Tuning a nanobody against a Reinekea flavin reductase like protein

How do you cover a patch of protein where greasy side chains sit among charged ones? Burying the hydrophobic groups generally pays, but any charge buried with them loses its water and needs a partner. That is the problem at this site on a flavin reductase like domain-containing protein from Reinekea, and the binder is a 113-residue nanobody. All structures and binding outcomes here are computed predictions, with no measured affinities behind them.

Target sequence: MWRMHVDFTHLAKAEAYRLLTHTVLPRPIAWVLTENENRSYNLAPFSYFNMVSSDPGLLMISVGHKRDGSKKDTWANIERRRRCVVHIASGQHLSAVNETARSLPAEASELVAIDASLIDEPGFDLPRLSACAVAFDCQLYDLHLLGDGPQAVIYLQVKAAYLADELLVNDPTTPDAQALDPLARLGGDDYAQLGTITGLPRPG

Starting nanobody: QVQLQESGGGLVQAGGSLRLSCAASGNIFENNPMGWYRQAPGKEREFVAAIKWDGTTDYADSVKGRFTISRDNAKNTVYLQMNSLKPEDTAVYYCASIYNGYWGQGTQVTVSS

Computed backbone of the complex, before any changes:
Amino acid sequence: MWRMHVDFTHLAKAEAYRLLTHTVLPRPIAWVLTENENRSYNLAPFSYFNMVSSDPGLLMISVGHKRDGSKKDTWANIERRRRCVVHIASGQHLSAVNETARSLPAEASELVAIDASLIDEPGFDLPRLSACAVAFDCQLYDLHLLGDGPQAVIYLQVKAAYLADELLVNDPTTPDAQALDPLARLGGDDYAQLGTITGLPRPG
Amino acid sequence: QVQLQESGGGLVQAGGSLRLSCAASGNIFENNPMGWYRQAPGKEREFVAAIKWDGTTDYADSVKGRFTISRDNAKNTVYLQMNSLKPEDTAVYYCASIYNGYWGQGTQVTVSS
């Protein structure tokens, strides 16, 4: 029987991972496009992702290493190129998102495996996925190495955004959450989508 | 089904020229940047040149000034004019539809000294 109190001071790394990833839920997914050294494109999902600040507009992702101990391609590409495009994945993208989590050799592209297309967006430095309703043109803001792994916490300044017209049908200034239908990561192999949305006015 | 088909490779003496062609299906050519990559034996595939739909070009430093990429949008065809060829240009050259991630089968270019 599980205890009501868990002391992390002596908890094994795998147990800490399991508890955190099964309790910090739901996690939004950053579907991150980066440019490889050979100017092909990498696309990978990250669920250690959140907004950080509005002034400046900042996102963060936390990225680890490949199984062979080298930096994940997203991390290496952002350090070198200093730009990426962060997409918000929707429920319809579940299979494609999962497939792009596969570890591939450097310079490989996930686009063929998922039959995805890129498109130029006016004002973006890199292309975006044509199928995603939200894309952020990002610039490397800061990077912190944390822990013994280490994890790279990568801070990304949003320079521009693409928003699909269907998000803005009811309000041209406010994207609609149901229309976006964001895909979220749960623990293990599980994903989720939005359930019931309840509005409640903020107090005061 | 074949979506990209390269041609025009062959054997040429150093200092010579070759022109590569790549015929593409319209669905992977229109509104897409097209590119040329190459792979020499024992080396990783490297970028050579790219051309966007609007005609904007980009080149690897090693070929700048010697190679010219162009496209004929009416024929769904991209070209690589290679001048002043050097033995280090010897490689299999691949055509790519960059935003779709599709590659051709490649054409061999061999530059003899």

Numbering runs sequentially along each chain, not by an antibody scheme. At the start, the binder's framework residue Tyr37 hydrogen bonds to the backbone of target Asn38, while Phe47 rests against target Asn38 and Arg39. Asp58 in CDR2 forms a salt bridge with that arginine. In CDR3, Ile98 lies against target Tyr41, and Tyr99 contacts target Tyr41, Leu118, Ile119, Asp120 and Pro127, with a backbone hydrogen bond to Leu118 and another hydrogen bond to Asp120. Each design mutates the running best, initially this sequence, and is compared with it.

With Ile98Leu, the modelled complex seems more tightly bound. Where isoleucine packs against target Tyr41, leucine only grazes target Arg39, Tyr41 and Leu111, so the contacts do not explain the gain. Moving the branch point away from the backbone may let CDR3 settle more comfortably. Leu98 is carried forward.

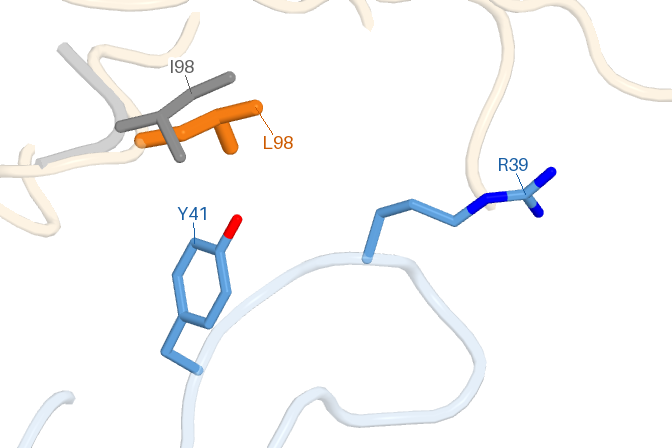
Ile98Leu near target Arg39 and Tyr41, with the old side chain gray, the new one orange and target residues blue. The close-ups each come from a single predicted structure, whose polar contacts are dashed; the description keeps to bonds found in a majority of the models.

Carrying Asp58Asn/Tyr102Ala, the binder is predicted to interact far more weakly than the running best. No reliable binding pose emerges. Asparagine lacks the charge that pairs with target Arg39, and alanine lacks the CDR3 ring that covers target Val112. This design alone cannot separate the two losses.

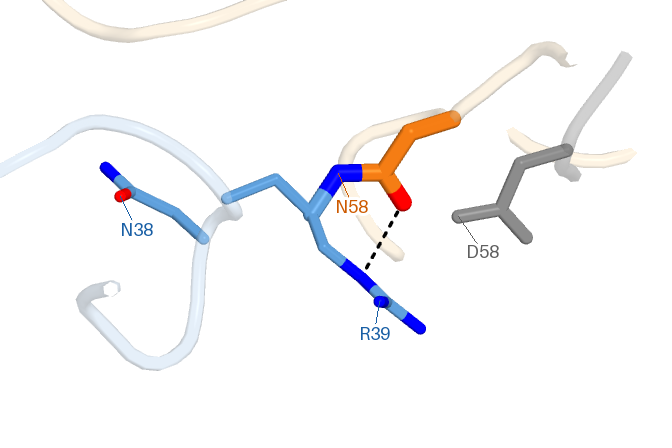
Asp58Asn beside target Asn38 and Arg39.

If Asp58Ser/Asn100Glu is introduced, binding is expected to weaken greatly. Again the binder cannot be placed with confidence. Serine is short and neutral, so it cannot form the salt bridge, while glutamate adds a charge where CDR3's Asn100 only brushes target Leu111, Val112, Ala116 and Ser117. Either could contribute.

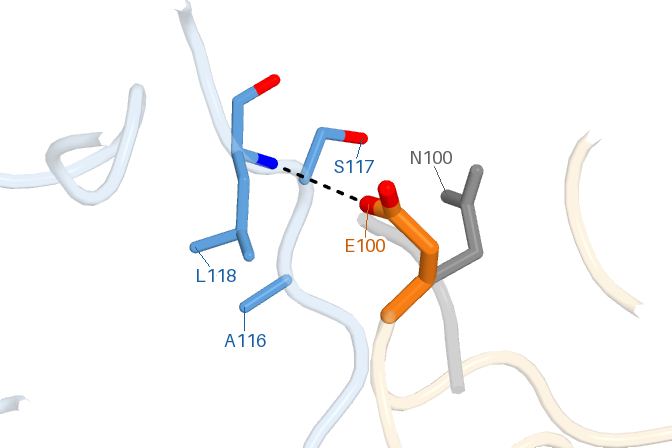
Asn100Glu near target Ala116, Ser117 and Leu118.

Introducing Asp58Pro sharply lowers the predicted affinity. This single mutation leaves no dependable pose. Proline removes the partner of target Arg39, but it also constrains the backbone and lacks an amide hydrogen, so the damage could be structural as well as electrostatic.

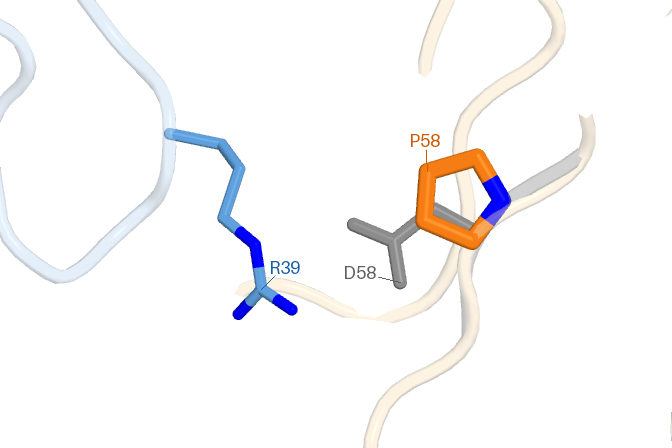
Asp58Pro by target Arg39, with the variant laid onto the earlier design's pose.

With Asp58Asn alone, the complex seems far more loosely bound in the prediction. Asparagine nearly matches aspartate in shape and can still hydrogen bond, yet no convincing pose survives. The natural inference is that target Arg39 needs a negative charge opposite it. The earlier pairing with Tyr102Ala therefore says little about the alanine.

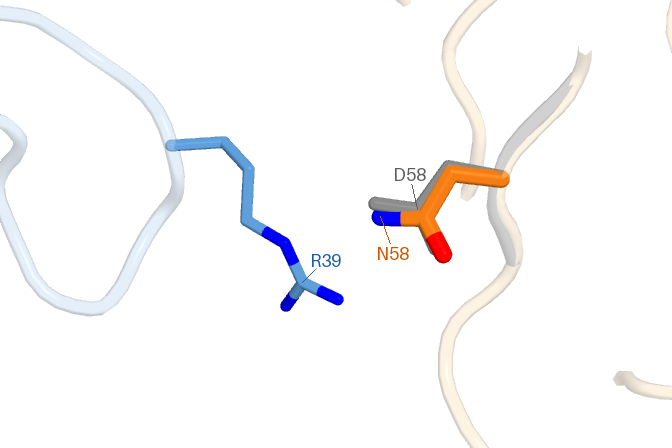
Asp58Asn by target Arg39, with the variant superimposed on the earlier design's pose.

Carrying Gly101Phe/Tyr102Arg, the binder forms a stronger predicted interaction than the running best. Gly101 in CDR3 only skims target Ser109, Leu111 and Val112, whereas phenylalanine nestles against target Tyr41, Leu43, Ile114, Ala116 and Leu118. Position 102 trades its contact with target Val112 for packing on Ala113 and a hydrogen bond to the Ile114 backbone.

The pose shifts as well. Binder Tyr37 gains a hydrogen bond to the backbone of target Ser40, binder Leu98 meets that serine, and the backbone of binder Arg45 bonds to target Asn38, while binder Phe47 leaves Asn38. Burying a ring in a hydrophobic patch plausibly helps, though the mutations are not tested separately. Both are carried forward.

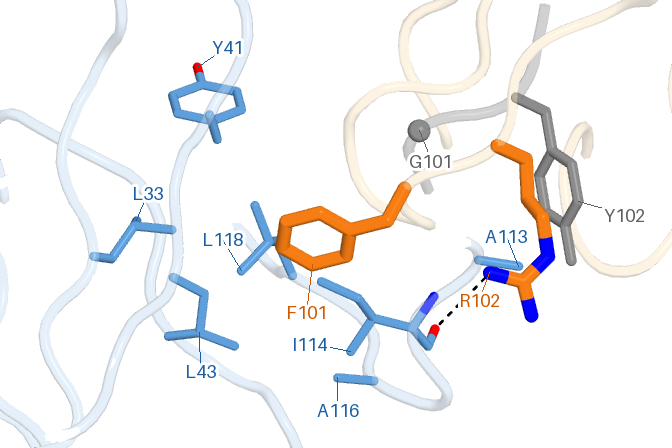
Gly101Phe/Tyr102Arg among target Tyr41, Leu43, Ala113, Ile114, Ala116 and Leu118.

If Asp58Thr/Asn100Asp/Phe101Tyr is introduced, predicted binding falls steeply. There is no trustworthy pose to inspect. Threonine gives up the charge facing target Arg39, aspartate alters a residue that now hydrogen bonds to target Ser117, and tyrosine adds a hydroxyl to a ring in greasy surroundings. Losing the salt bridge may suffice, but nothing here isolates it.

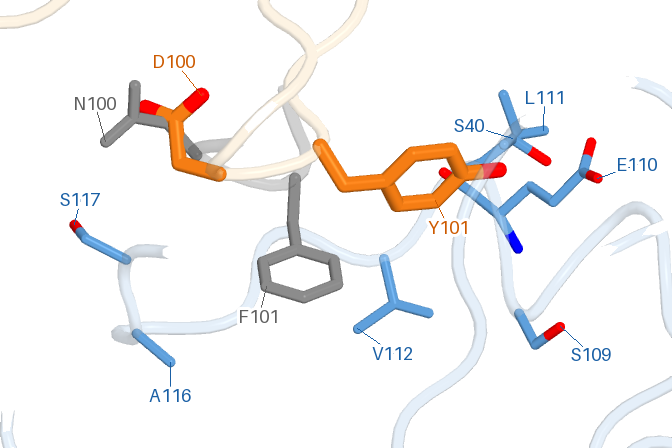
Phe101Tyr and Asn100Asp near target Ser109, Val112, Ala116 and Ser117, with the variant laid onto the earlier design's pose.

Introducing Asn32Arg/Phe101Met greatly lowers the computed affinity. In CDR1, Asn32 grazes target Leu118, and arginine makes only glancing contact with target Ser117, Leu118 and Ile119. Methionine leaves the phenylalanine's patch for target Ser40, Ser109 and Leu111. The binder shifts, losing the recently gained contacts of Tyr37, Arg45 and Leu98 as Phe47 returns to target Asn38. This suggests the ring holds that pose together, although Arg32 may share the blame.

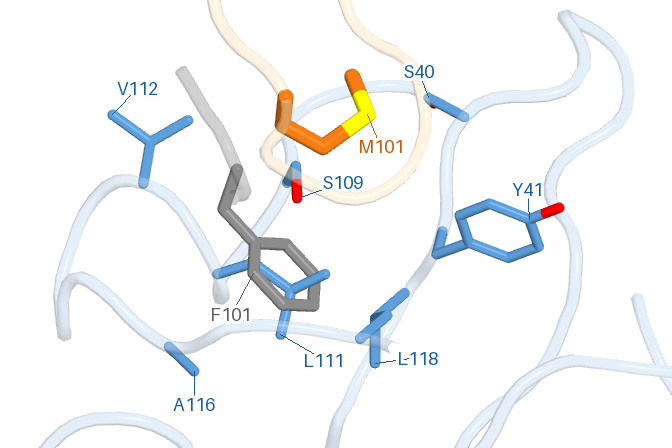
Phe101Met with target Ser40, Tyr41, Ser109, Leu111 and Leu118.

With Asn100Asp/Phe101Tyr/Arg102Tyr, the predicted complex seems much looser. Asp100 loses the hydrogen bond to target Ser117, and Tyr102 loses the arginine's hold on target Ala113 and Ile114, neither finding a stable replacement. Tyr101 moves to target Ser109 and Val112, and the same contacts change elsewhere as in the previous design. With Asp58 intact, these CDR3 mutations are evidently costly as a group.

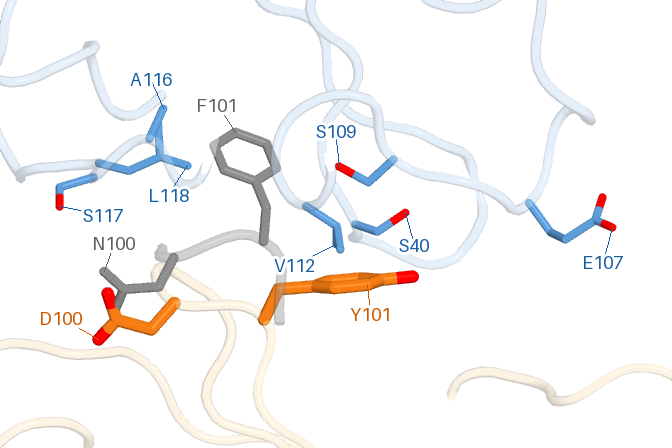
Phe101Tyr and Asn100Asp around target Ser109, Val112, Ala116 and Ser117.

Carrying Phe101Leu, the binder is expected to hold the target far more weakly than the running best. Leucine lies against target Ser40 and Ser109 instead of the hydrophobic patch. Once more the pose shifts, with binder Tyr37, Arg45 and Leu98 losing their added contacts and Phe47 regaining target Asn38. This mutation stands alone, so hydrophobicity is apparently not enough: that particular pose seems to depend on phenylalanine's size and flat shape.

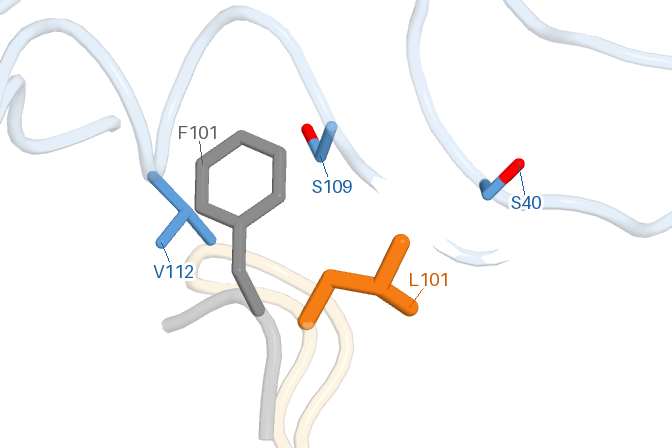
Phe101Leu near target Ser40, Ser109 and Val112, with the old binder laid onto the new pose.

If Asp58Glu/Tyr99Asn is introduced, binding is predicted to weaken drastically. No credible pose is found. Glutamate keeps the charge but lengthens the side chain facing target Arg39, while asparagine removes the ring lying among target Tyr41, Leu118, Ile119, Asp120 and Pro127. With so much packing at stake, we cannot tell whether glutamate alone would be tolerated.

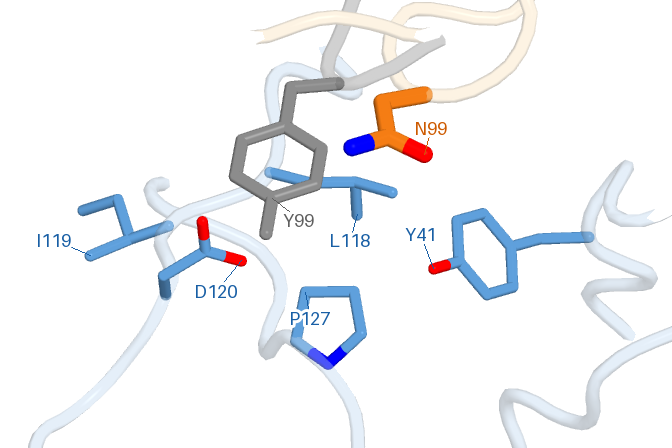
Tyr99Asn among target Tyr41, Leu118, Ile119, Asp120 and Pro127.

Introducing Pro33Arg/Tyr59His/Phe101Pro raises the predicted affinity. Pro33 in CDR1 has no lasting target contact, but arginine forms a salt bridge with target Glu35 and a hydrogen bond to target Tyr41. His59 in CDR2, like the tyrosine before it, only brushes target Arg39. Pro101 abandons the phenylalanine's patch and rests on target Val112.

The pose shifts, with the now familiar losses at binder Tyr37, Arg45 and Leu98 and the return of Phe47 to target Asn38. This time, binder Lys52 also gains a hydrogen bond to the backbone of target Asp125, and binder Asp58 comes close to the like charge of target Glu35. Arg33 may offset that repulsion while supplying a new anchor, and proline may stiffen CDR3, but no mutation can be credited individually. Phenylalanine is thus dispensable in this combination, and all three mutations are carried forward.

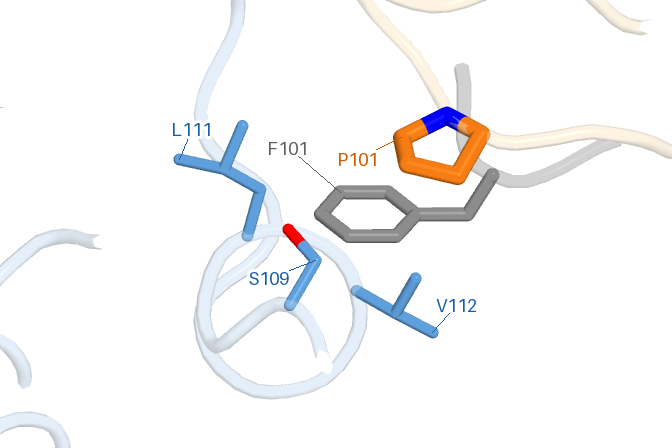
Phe101Pro near target Ser109, Leu111 and Val112, with the old binder superimposed on the new pose.

With Leu98Tyr, the computed complex seems more loosely bound. Leucine now packs against target Arg39, and tyrosine keeps that contact while adding target Tyr41, so lost contacts are not the explanation. Isoleucine also touches Tyr41 and also does worse than leucine, which hints that fit matters more here than extra contact.

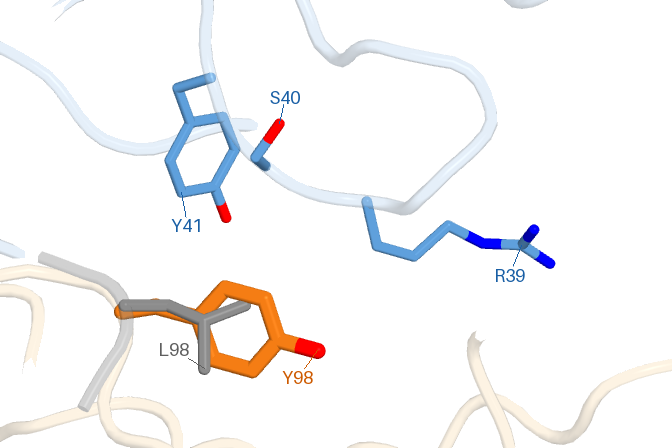
Leu98Tyr beside target Arg39, Ser40 and Tyr41.

Carrying Arg33Asn/Tyr99Val/Pro101Gln, the binder forms a far weaker predicted interaction than the running best. Its placement becomes uncertain. Asparagine cannot form a salt bridge with target Glu35, valine lacks tyrosine's reach and its hydroxyl for bonding to target Asp120, and glutamine replaces the proline on target Val112 with a flexible polar chain. Their separate costs are unknown.

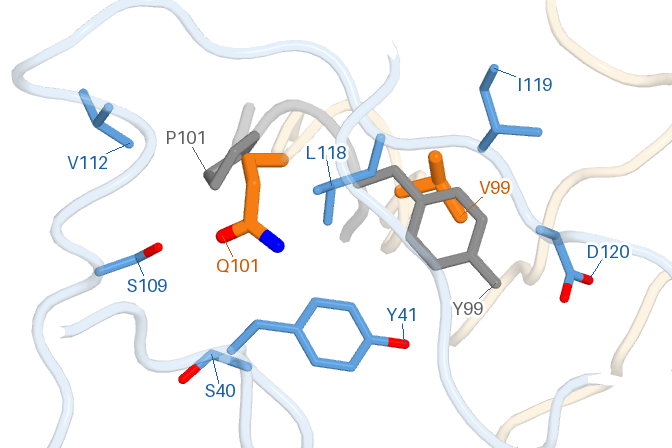
Tyr99Val and Pro101Gln near target Tyr41, Val112, Leu118 and Asp120.

If Lys52Arg/Leu98Arg/Tyr99Ala is introduced, binding is expected to drop heavily. No reliable pose remains. Arg52 changes the group that bonds to the backbone of target Asp125, Arg98 puts a positive charge beside target Arg39, and Ala99 strips away the aromatic ring. The repulsion and the lost packing are both plausible causes.

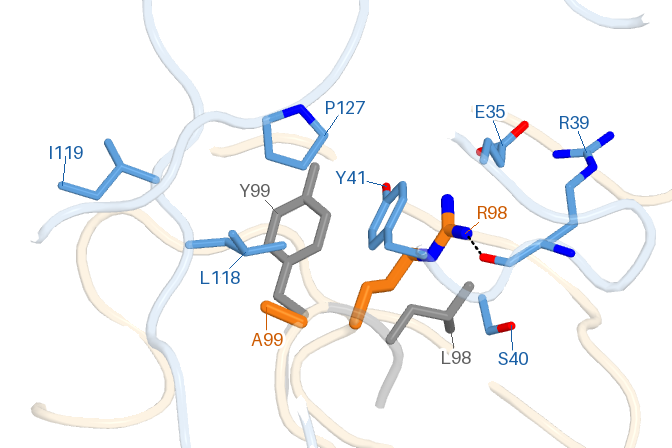
Tyr99Ala and Leu98Arg near target Arg39, Tyr41, Leu118 and Pro127.

The best design overall carries Pro33Arg/Tyr59His/Ile98Leu/Gly101Pro/Tyr102Arg relative to the start. It is predicted to bind far better than the starting nanobody, with a confidently modelled interface.

Final nanobody: QVQLQESGGGLVQAGGSLRLSCAASGNIFENNRMGWYRQAPGKEREFVAAIKWDGTTDHADSVKGRFTISRDNAKNTVYLQMNSLKPEDTAVYYCASLYNPRWGQGTQVTVSS

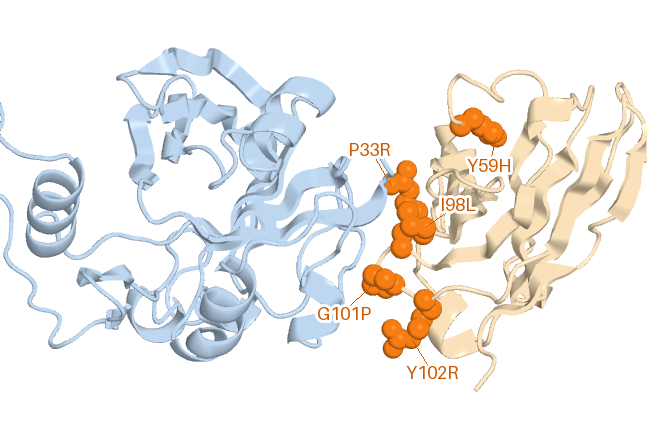
The final complex, with the target pale blue, the binder pale orange and the side chains that differ from the start as orange spheres.

So what does this target want? The predictions favor aspartate at binder position 58 opposite target Arg39, where even asparagine is a poor substitute. They favor keeping Tyr99 against target Tyr41, Leu118, Asp120 and Pro127, since every design replacing it fares much worse, though always alongside other mutations. Binder Tyr37 and Phe47 cover target Asn38 and Arg39, Lys52 reaches the Asp125 backbone, and position 98 prefers leucine to isoleucine or tyrosine.

Position 101 depends on context. The models support either phenylalanine in the hydrophobic patch or, better, proline on target Val112 in the combination where binder Arg33 engages target Glu35 and Tyr41. Avoid neutralizing Asp58, shrinking Tyr99, or swapping Phe101 for leucine on the assumption that any hydrophobic side chain will do.